Side-chain replacements in a minibinder against a Reinekea TetR-family regulator

The target was a TetR-family transcriptional regulator from Reinekea.

Target sequence: MTDKRTQLINAATDLFAREGFWNTSTARIAKHAGVATGTLFNYFASKEALIDAVYVEIKTRVADATLPGLPDLNDTVACFNHFWCTYIRWGVDNPIEHDLLQQMKLANMASQEAETQLHQQFAVMGQLLEHFSRLDNTVAVPLPYMIKLIFAQLEVAIDSAIDANLTGAALQQHIDTGFAIALRSLTIN

Starting binder sequence: VRLSRAALDRLDFKVRATAIFSRIRALEASDDDDDDNRDELRRLQREADDLFAAYRRRRRRRR

Modelled complex:
């Protein structure tokens, strides 16, 4: 059904979430996946390579949740709203993966190679954010700072929604309020 | 100004995690594999795993 590479990534994701990165051995990941340890090393040269693959896989799932259904690319605010809403809904629906991404960010675990691979997957969003950053009423900060600010606000919105167990209309209102705050934080009166 | 319990837990987690990972990165960037450095690195790594697990448990209890 699922190929061995994917089985290993899924097993690693599950065990890293349960036990942490350093408490989890590659031998235990292989066993959890139902794969021989030697076979694991045919796919991943090291534990660090497997950690990169987990990071890339989770980010790919984010792309699959957020990039479909983008509105007219000329409407930058509508595209930002689409990304805002879909990212938060993904995080609320996938709290384990969201928590792992936060841990990997704090631990600086993703390699530069993994980040480079992901730039292509998110190129449209990068272009939209760059265009947004040049608008007359947008705050004059470097694009990397703006990206960090947006993701910090997304993390707060997701964590707040999870902590308050928001669902249905309450979740939608939370998402909409957060977007208004985020947009205001990026614009000049 | 009073922060919620959840906000205080998250702030505490971020401060502690930053401190642990700053120390881990410093040990990884230093020169060699002496026994004291390897022992301290393993201790910090276990501490990091334990910090994440404890934070996850606190979030689950609030849900």
């Amino acid at each position: 059904m699922t190929d061995k590479r994917t089985q290993l990534i899924n097993a690693a994701t599950d065990l890293f979430a349960r036990e942490g990165f350093w408490n989890t051995s590659t031998a235990r990941i292989a066993k959890h996946a139902g794969v021989a340890t030697g076979t694991l090393f045919n796919y991943f040269a090291s534990k660090e390579a497997l950690i990169d693959a987990v990071y890339v896989e989770i980010k790919t799932r984010v792309a699959d949740a957020t990039l479909p259904g983008l509105p007219d690319l000329n409407d930058t605010v509508a595209c930002f709203n689409h990304f805002w809403c879909t990212y938060i809904r993904w995080g609320v629906d996938n709290p384990i993966e969201h928590d792992l991404l936060q841990q990997m960010k704090l631990a600086n675990m993703a390699s530069q190679e993994a980040e480079t691979q992901l730039h292509q997957q998110f190129a449209v969003m990068g272009q939209l954010l760059e265009h947004f950053s040049r608008l007359d009423n947008t705050v004059a900060v470097p694009l990397p700072y703006m990206i960090k600010l947006i993701f910090a606000q997304l993390e707060v919105a997701i964590d707040s929604a999870i902590d308050a167990n928001l669902t249905g209309a309450a979740l939608q209102q939370h998402i909409d309020t957060g977007f208004a705050i985020a947009l205001r934080s990026l614009t000049i009166n | 100004v009073r922060l919620s319990r959840a906000a205080l837990d998250r702030l505490d987690f971020k401060v502690r995690a930053t401190a642990i990972f700053s120390r881990i990165r410093a040990l990884e960037a230093s020169d060699d594999d002496d026994d004291d450095n390897r022992d301290e690195l393993r201790r910090l790594q276990r501490e990091a795993d334990d910090l994440f697990a404890a934070y996850r448990r606190r979030r689950r209890r609030r849900r």

All structures and binding effects described here were computed, and none was measured.

1. According to the prediction, the Arg59 to Ser variant bound worse than the starting binder, which remained the working design. Arg59, on the binder's second helix, had formed salt bridges with the target's Asp99, Asp159 and Asp163. The variant could not be placed reliably, but a short, neutral serine presumably left this acidic cluster short of positive charge.

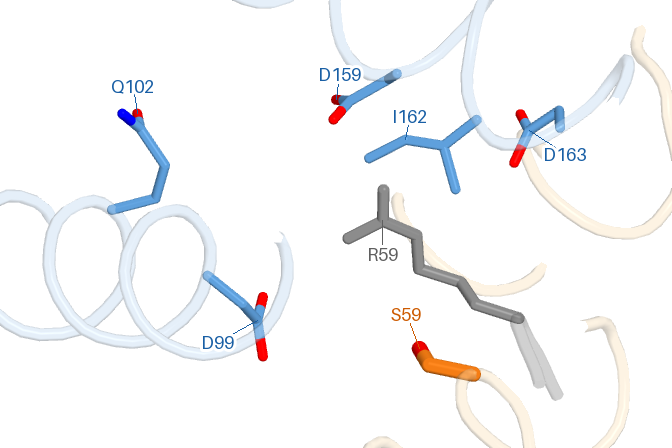
Arg59 to Ser near target Asp99, Asp159 and Asp163, with the old side chain in gray, the new one in orange and target residues in blue. Dashes in these pictures mark polar contacts in a single prediction; the text counts only contacts that most of the models share.

2. After the replacement of Arg56 with Phe, the binder was expected to bind much as before. Hydrogen bonds to the target's Ala17 backbone and Gln103 gave way to packing against its Ala17 and Arg18, while binder Phe52 gained contact with target Phe21. The new packing may have offset the lost polar bonds. Arg56 was retained.

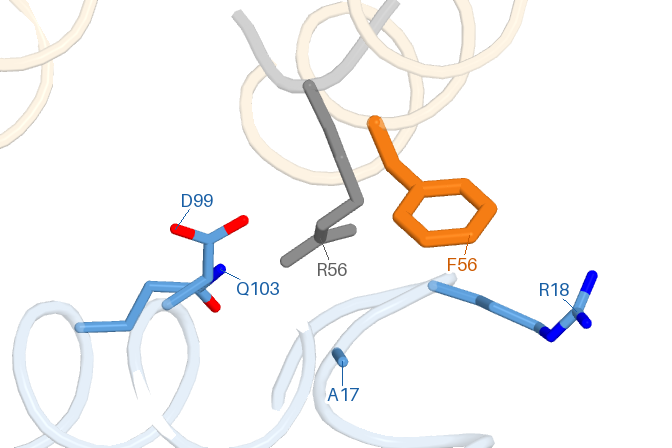
Arg56 to Phe, with target Ala17, Arg18, Asp99 and Gln103.

3. Following Lys14 to Ile, predicted binding was reduced, and the lysine stayed. From the binder's first helix it had made a salt bridge with target Glu155, which a hydrocarbon side chain cannot do. That loss was a plausible cause, although the variant's position on the target was uncertain.

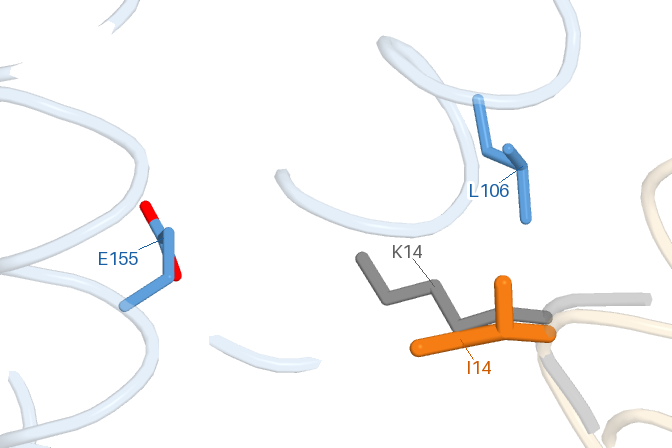
Lys14 to Ile, with target Leu106 and Glu155.

4. Ala6 to Arg and Asp49 to Ser were examined together. Modelled binding was greatly diminished, and both were dropped. Binder Ala6 had rested against target Asp163. Binder Asp49 had hydrogen-bonded to the backbone of the target loop at Phe21, Trp22 and Asn23. A carboxylate suits a run of backbone amides, and serine probably could not span them, but no dependable complex emerged and neither replacement was tested alone.

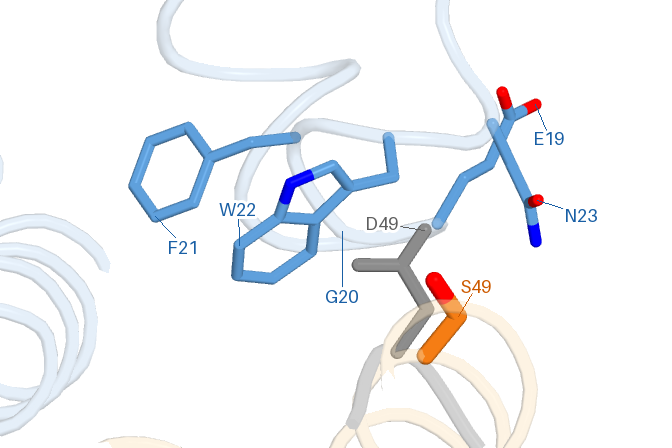
Asp49 to Ser, with target Glu19 through Asn23.

5. With Phe13 to Ala, Arg25 to Lys and Arg46 to Gln in place, the target was predicted to be engaged less well than by the working design, which was kept. Binder Phe13 had packed against target Leu106, while the arginines at 25 and 46 had only grazed the target, around Ala107 and at Asn23 respectively. Removing the aromatic ring may have cost hydrophobic contact, but the binding geometry was unresolved and the effects could not be separated.

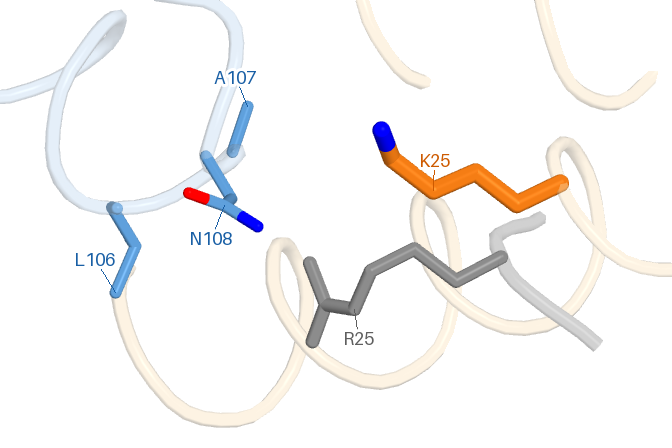
Arg25 to Lys, with target Leu106, Ala107 and Asn108.

6. The prediction had the Arg25 to Phe variant binding worse than the working design, and it was set aside. The arginine had only brushed target Leu106, Ala107 and Asn108, and the variant had no well-defined placement, so the contacts did not explain the decline.

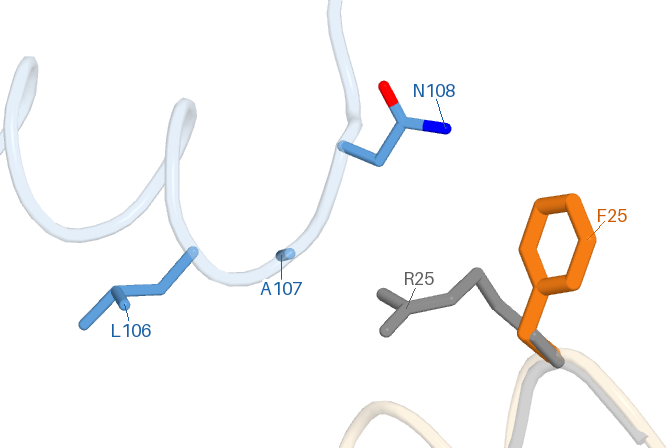
Arg25 to Phe, overlaid on the earlier design's pose beside target Leu106, Ala107 and Asn108.

7. After Arg10 to Glu, Phe21 to Leu and Ala53 to Arg, the binder was predicted to bind more loosely, and none was kept. Binder Arg10 had paired with target Asp159, binder Phe21 had nestled against target Trp22, Leu106 and Ala107, and binder Ala53 had lacked a lasting contact. Charge repulsion at position 10 or poorer packing at 21 could have contributed, though no trustworthy structure showed either.

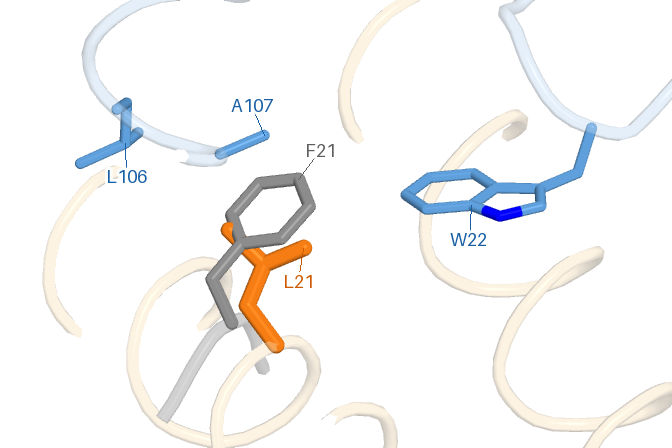
Binder Phe21 to Leu, with target Trp22, Leu106 and Ala107.

8. Following Ala7 to Glu and Tyr55 to Phe, computed binding was enhanced, and both entered the working design. Neither position touched the target consistently before or after, so any benefit was probably indirect. Binder Arg25 gained a hydrogen bond to the target's Leu106 backbone. Binder Asp50 took over a hydrogen bond to target Asn23 from Asp49, which kept its backbone bonds and added packing against target Phe21. Binder Phe13 and Ala48 lost their contacts with target Leu106 and Trp22, respectively.

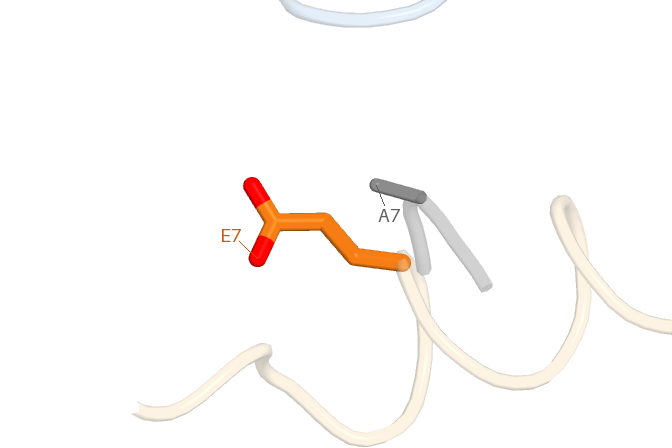
Ala7 to Glu, with no target residue near enough to be drawn.

9. Gln45 to Arg was examined next. Predicted binding was essentially unaffected, and the glutamine stayed. Either side chain lay against target Trp22, suggesting that this contact did not depend on charge. Binder Arg10 gained packing with target Asp163 and binder Lys14 a salt bridge with target Asp159, while binder Arg59 lost contact with target Ile162.

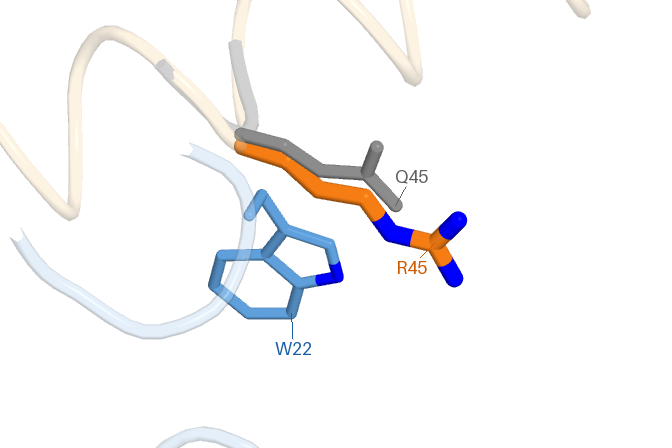
Gln45 to Arg, with target Trp22.

10. With Arg56 to Met in place, the target was expected to be engaged better than by the working design, and the replacement was adopted. Arginine had hydrogen-bonded to the target's Ala17 backbone and packed against its Ala17 and Asp99; methionine lay against its Ile96 and Asp99. A flexible, nonpolar chain may have fitted that surface better. Binder Arg10 also gained a salt bridge with target Asp99, and binder Phe52 gained packing with target Ala17 and Asp99, although binder Arg59 slipped off target Ile162.

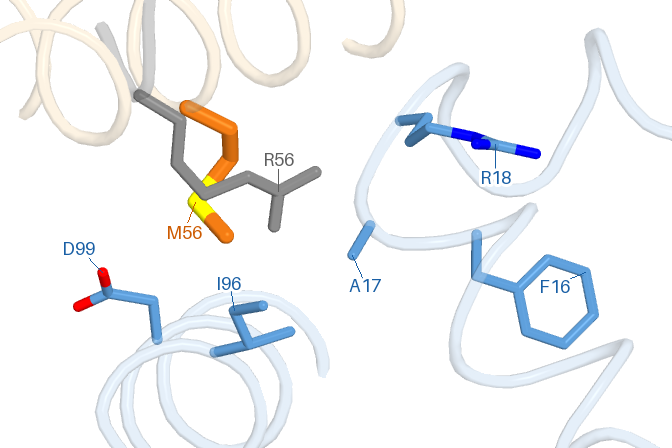
Arg56 to Met, with target Ala17, Ile96 and Asp99.

11. According to the prediction, the Arg46 to Lys variant bound about as well as the working design, which kept its arginine. Both side chains only skimmed target Asn23, consistent with a mild, charge-preserving change at the edge of the interface.

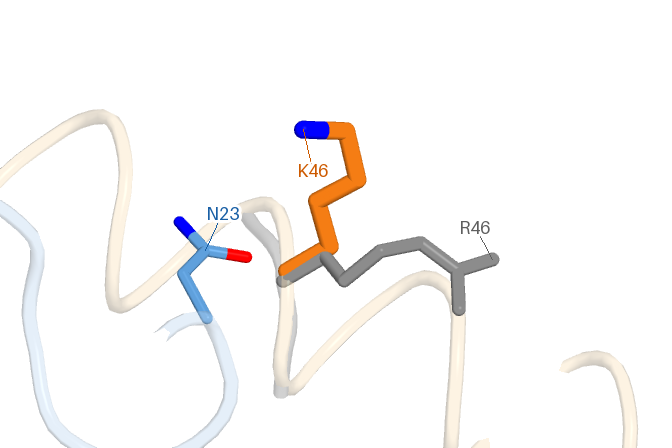
Arg46 to Lys, with target Asn23.

12. After Gln45 to Ile, Asp49 to Trp and Met56 to Lys, the binder was predicted to bind far more loosely, and all were discarded. The variant found no settled position. Bulky tryptophan could hardly have reproduced the aspartate's bonds to the target backbone from Phe21 to Asn23, echoing design 4. However, the packing of binder Gln45 against target Trp22 and of binder Met56 against target Ile96 was also at stake.

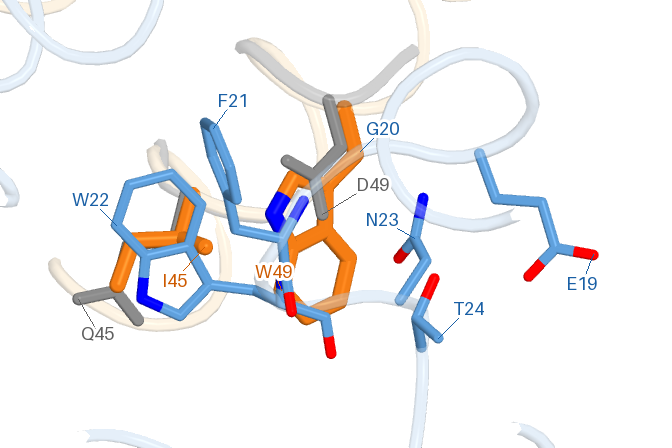
Asp49 to Trp and Gln45 to Ile, overlaid on the earlier design's pose beside target Glu19 through Thr24.

13. Following Arg46 to Trp and Arg63 to Lys, predicted binding was sharply reduced, and neither was kept. Binder Arg46 had made only glancing contact with target Asn23, as had the binder's terminal Arg63 with target Val92, Ile162 and Asn165. Tryptophan may have crowded the target loop where lysine had been tolerated, but the complex was poorly defined and such light contacts did not explain so large a loss.

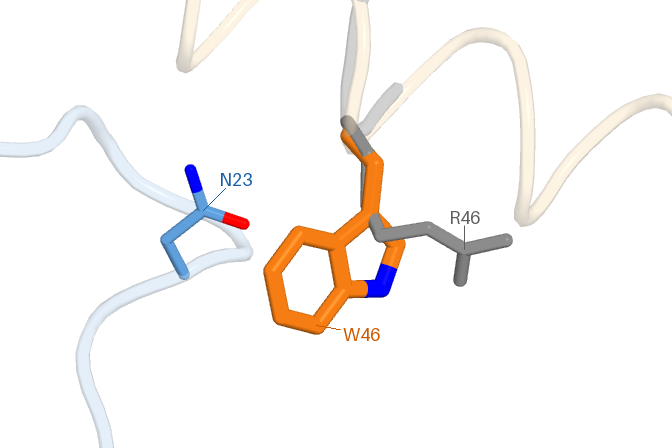
Arg46 to Trp, overlaid on the earlier design's pose beside target Asn23.

14. Ala6 to Ile was examined alone. Modelled binding was diminished, so alanine remained. Both residues packed against target Asp163, and the variant even added contacts from binder Glu7 to target Asp163 and from binder Met56 to target Ala17. A bulkier hydrophobic group may have been unwelcome beside a carboxylate, though the contacts gave no clear cause.

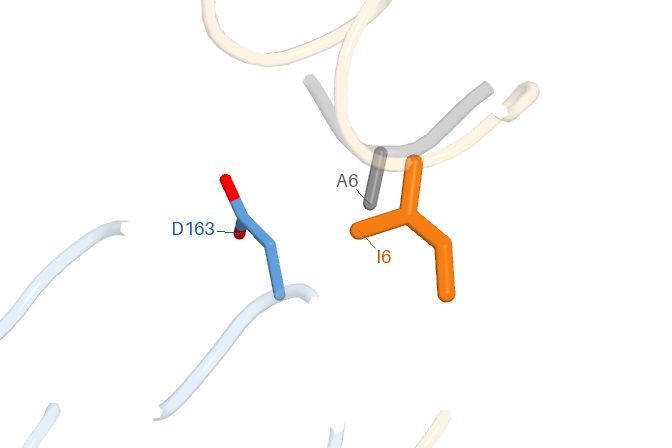
Ala6 to Ile, with target Asp163.

15. With Gln45 to Arg, Arg59 to Ser and Arg61 to Ala in place, the target was predicted to be engaged better, and this became the working design. Position 45 still lay against target Trp22, position 59 gave up its salt bridge with target Asp99, and position 61 remained without a regular partner. Binder Glu7 and Arg63 gained packing with target Asp163 and Pro95, respectively. Serine at 59 had been unfavorable in design 1, but the arginine was perhaps dispensable now that it bridged only to target Asp99, which binder Arg10 also reached. No single replacement could be credited.

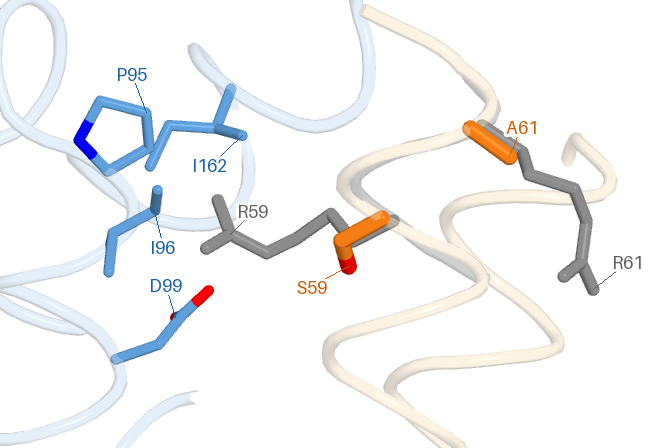
Arg59 to Ser and Arg61 to Ala, with target Pro95, Ile96, Asp99 and Ile162.

16. By the prediction, the variant with Leu51 to Ala and Ala54 to Gly bound much like the working design, and it was not adopted. Neither second-helix position held a persistent target contact before or after, which probably explained why smaller residues were tolerated.

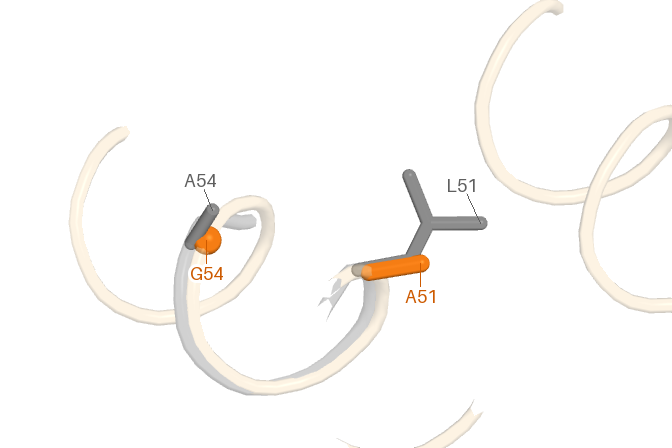
Leu51 to Ala and Ala54 to Gly, with no target residue near enough to be drawn.

17. After Arg25 to His, the binder was expected to bind about as before, and arginine was retained. Histidine preserved the hydrogen bond to the target's Leu106 backbone and added packing against its Ala107, while binder Arg63 gained a salt bridge with target Asp99. Either hydrogen-bond donor apparently served.

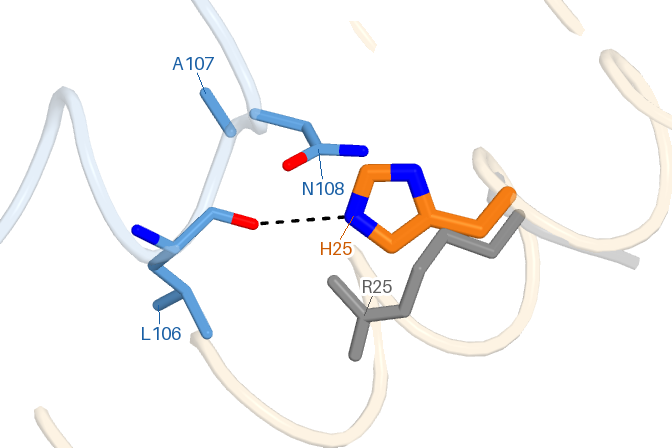
Arg25 to His, with target Leu106, Ala107 and Asn108.

Design 15 was the best overall, with a confidently modelled interface and far better predicted binding than the starting binder. It carried Ala7 to Glu, Gln45 to Arg, Tyr55 to Phe, Arg56 to Met, Arg59 to Ser and Arg61 to Ala.

Final binder sequence: VRLSRAELDRLDFKVRATAIFSRIRALEASDDDDDDNRDELRRLRREADDLFAAFMRRSRARR

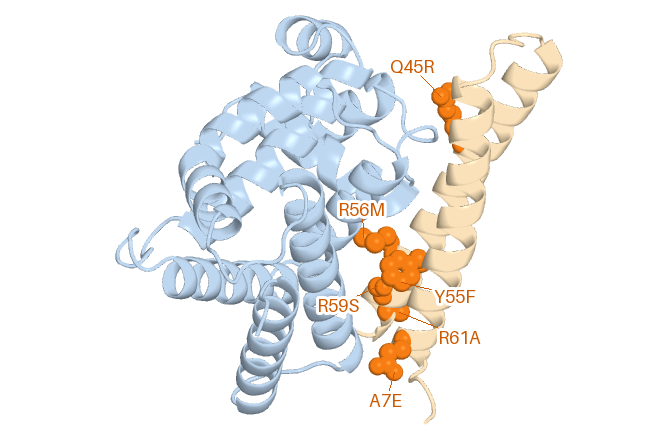
The whole final complex, with the target in pale blue, the binder in pale orange and side chains that differ from the start as orange spheres.

The predictions favored a binder with Asp49 hydrogen-bonded to the target's loop backbone from Phe21 to Asn23, supported by binder Asp50. They favored positive charge at binder positions 10 and 14, facing the target's acidic patch of Asp99, Asp159 and Asp163. Nonpolar packing came from binder Phe21 against target Trp22, Leu106 and Ala107, and from binder Phe52 and Met56 around target Ala17, Ile96 and Leu100; that methionine was the only replacement to help on its own. Binder position 6 was best left small, position 25 accepted arginine or histidine, and position 45 accepted glutamine or arginine against target Trp22.

The predictions argued against isoleucine at binder positions 6 and 14, phenylalanine at 25, and removing Arg59 while it still bridged the whole acidic patch. The largest predicted losses came from designs that replaced Asp49 or put tryptophan at 46, although each of those carried other replacements too.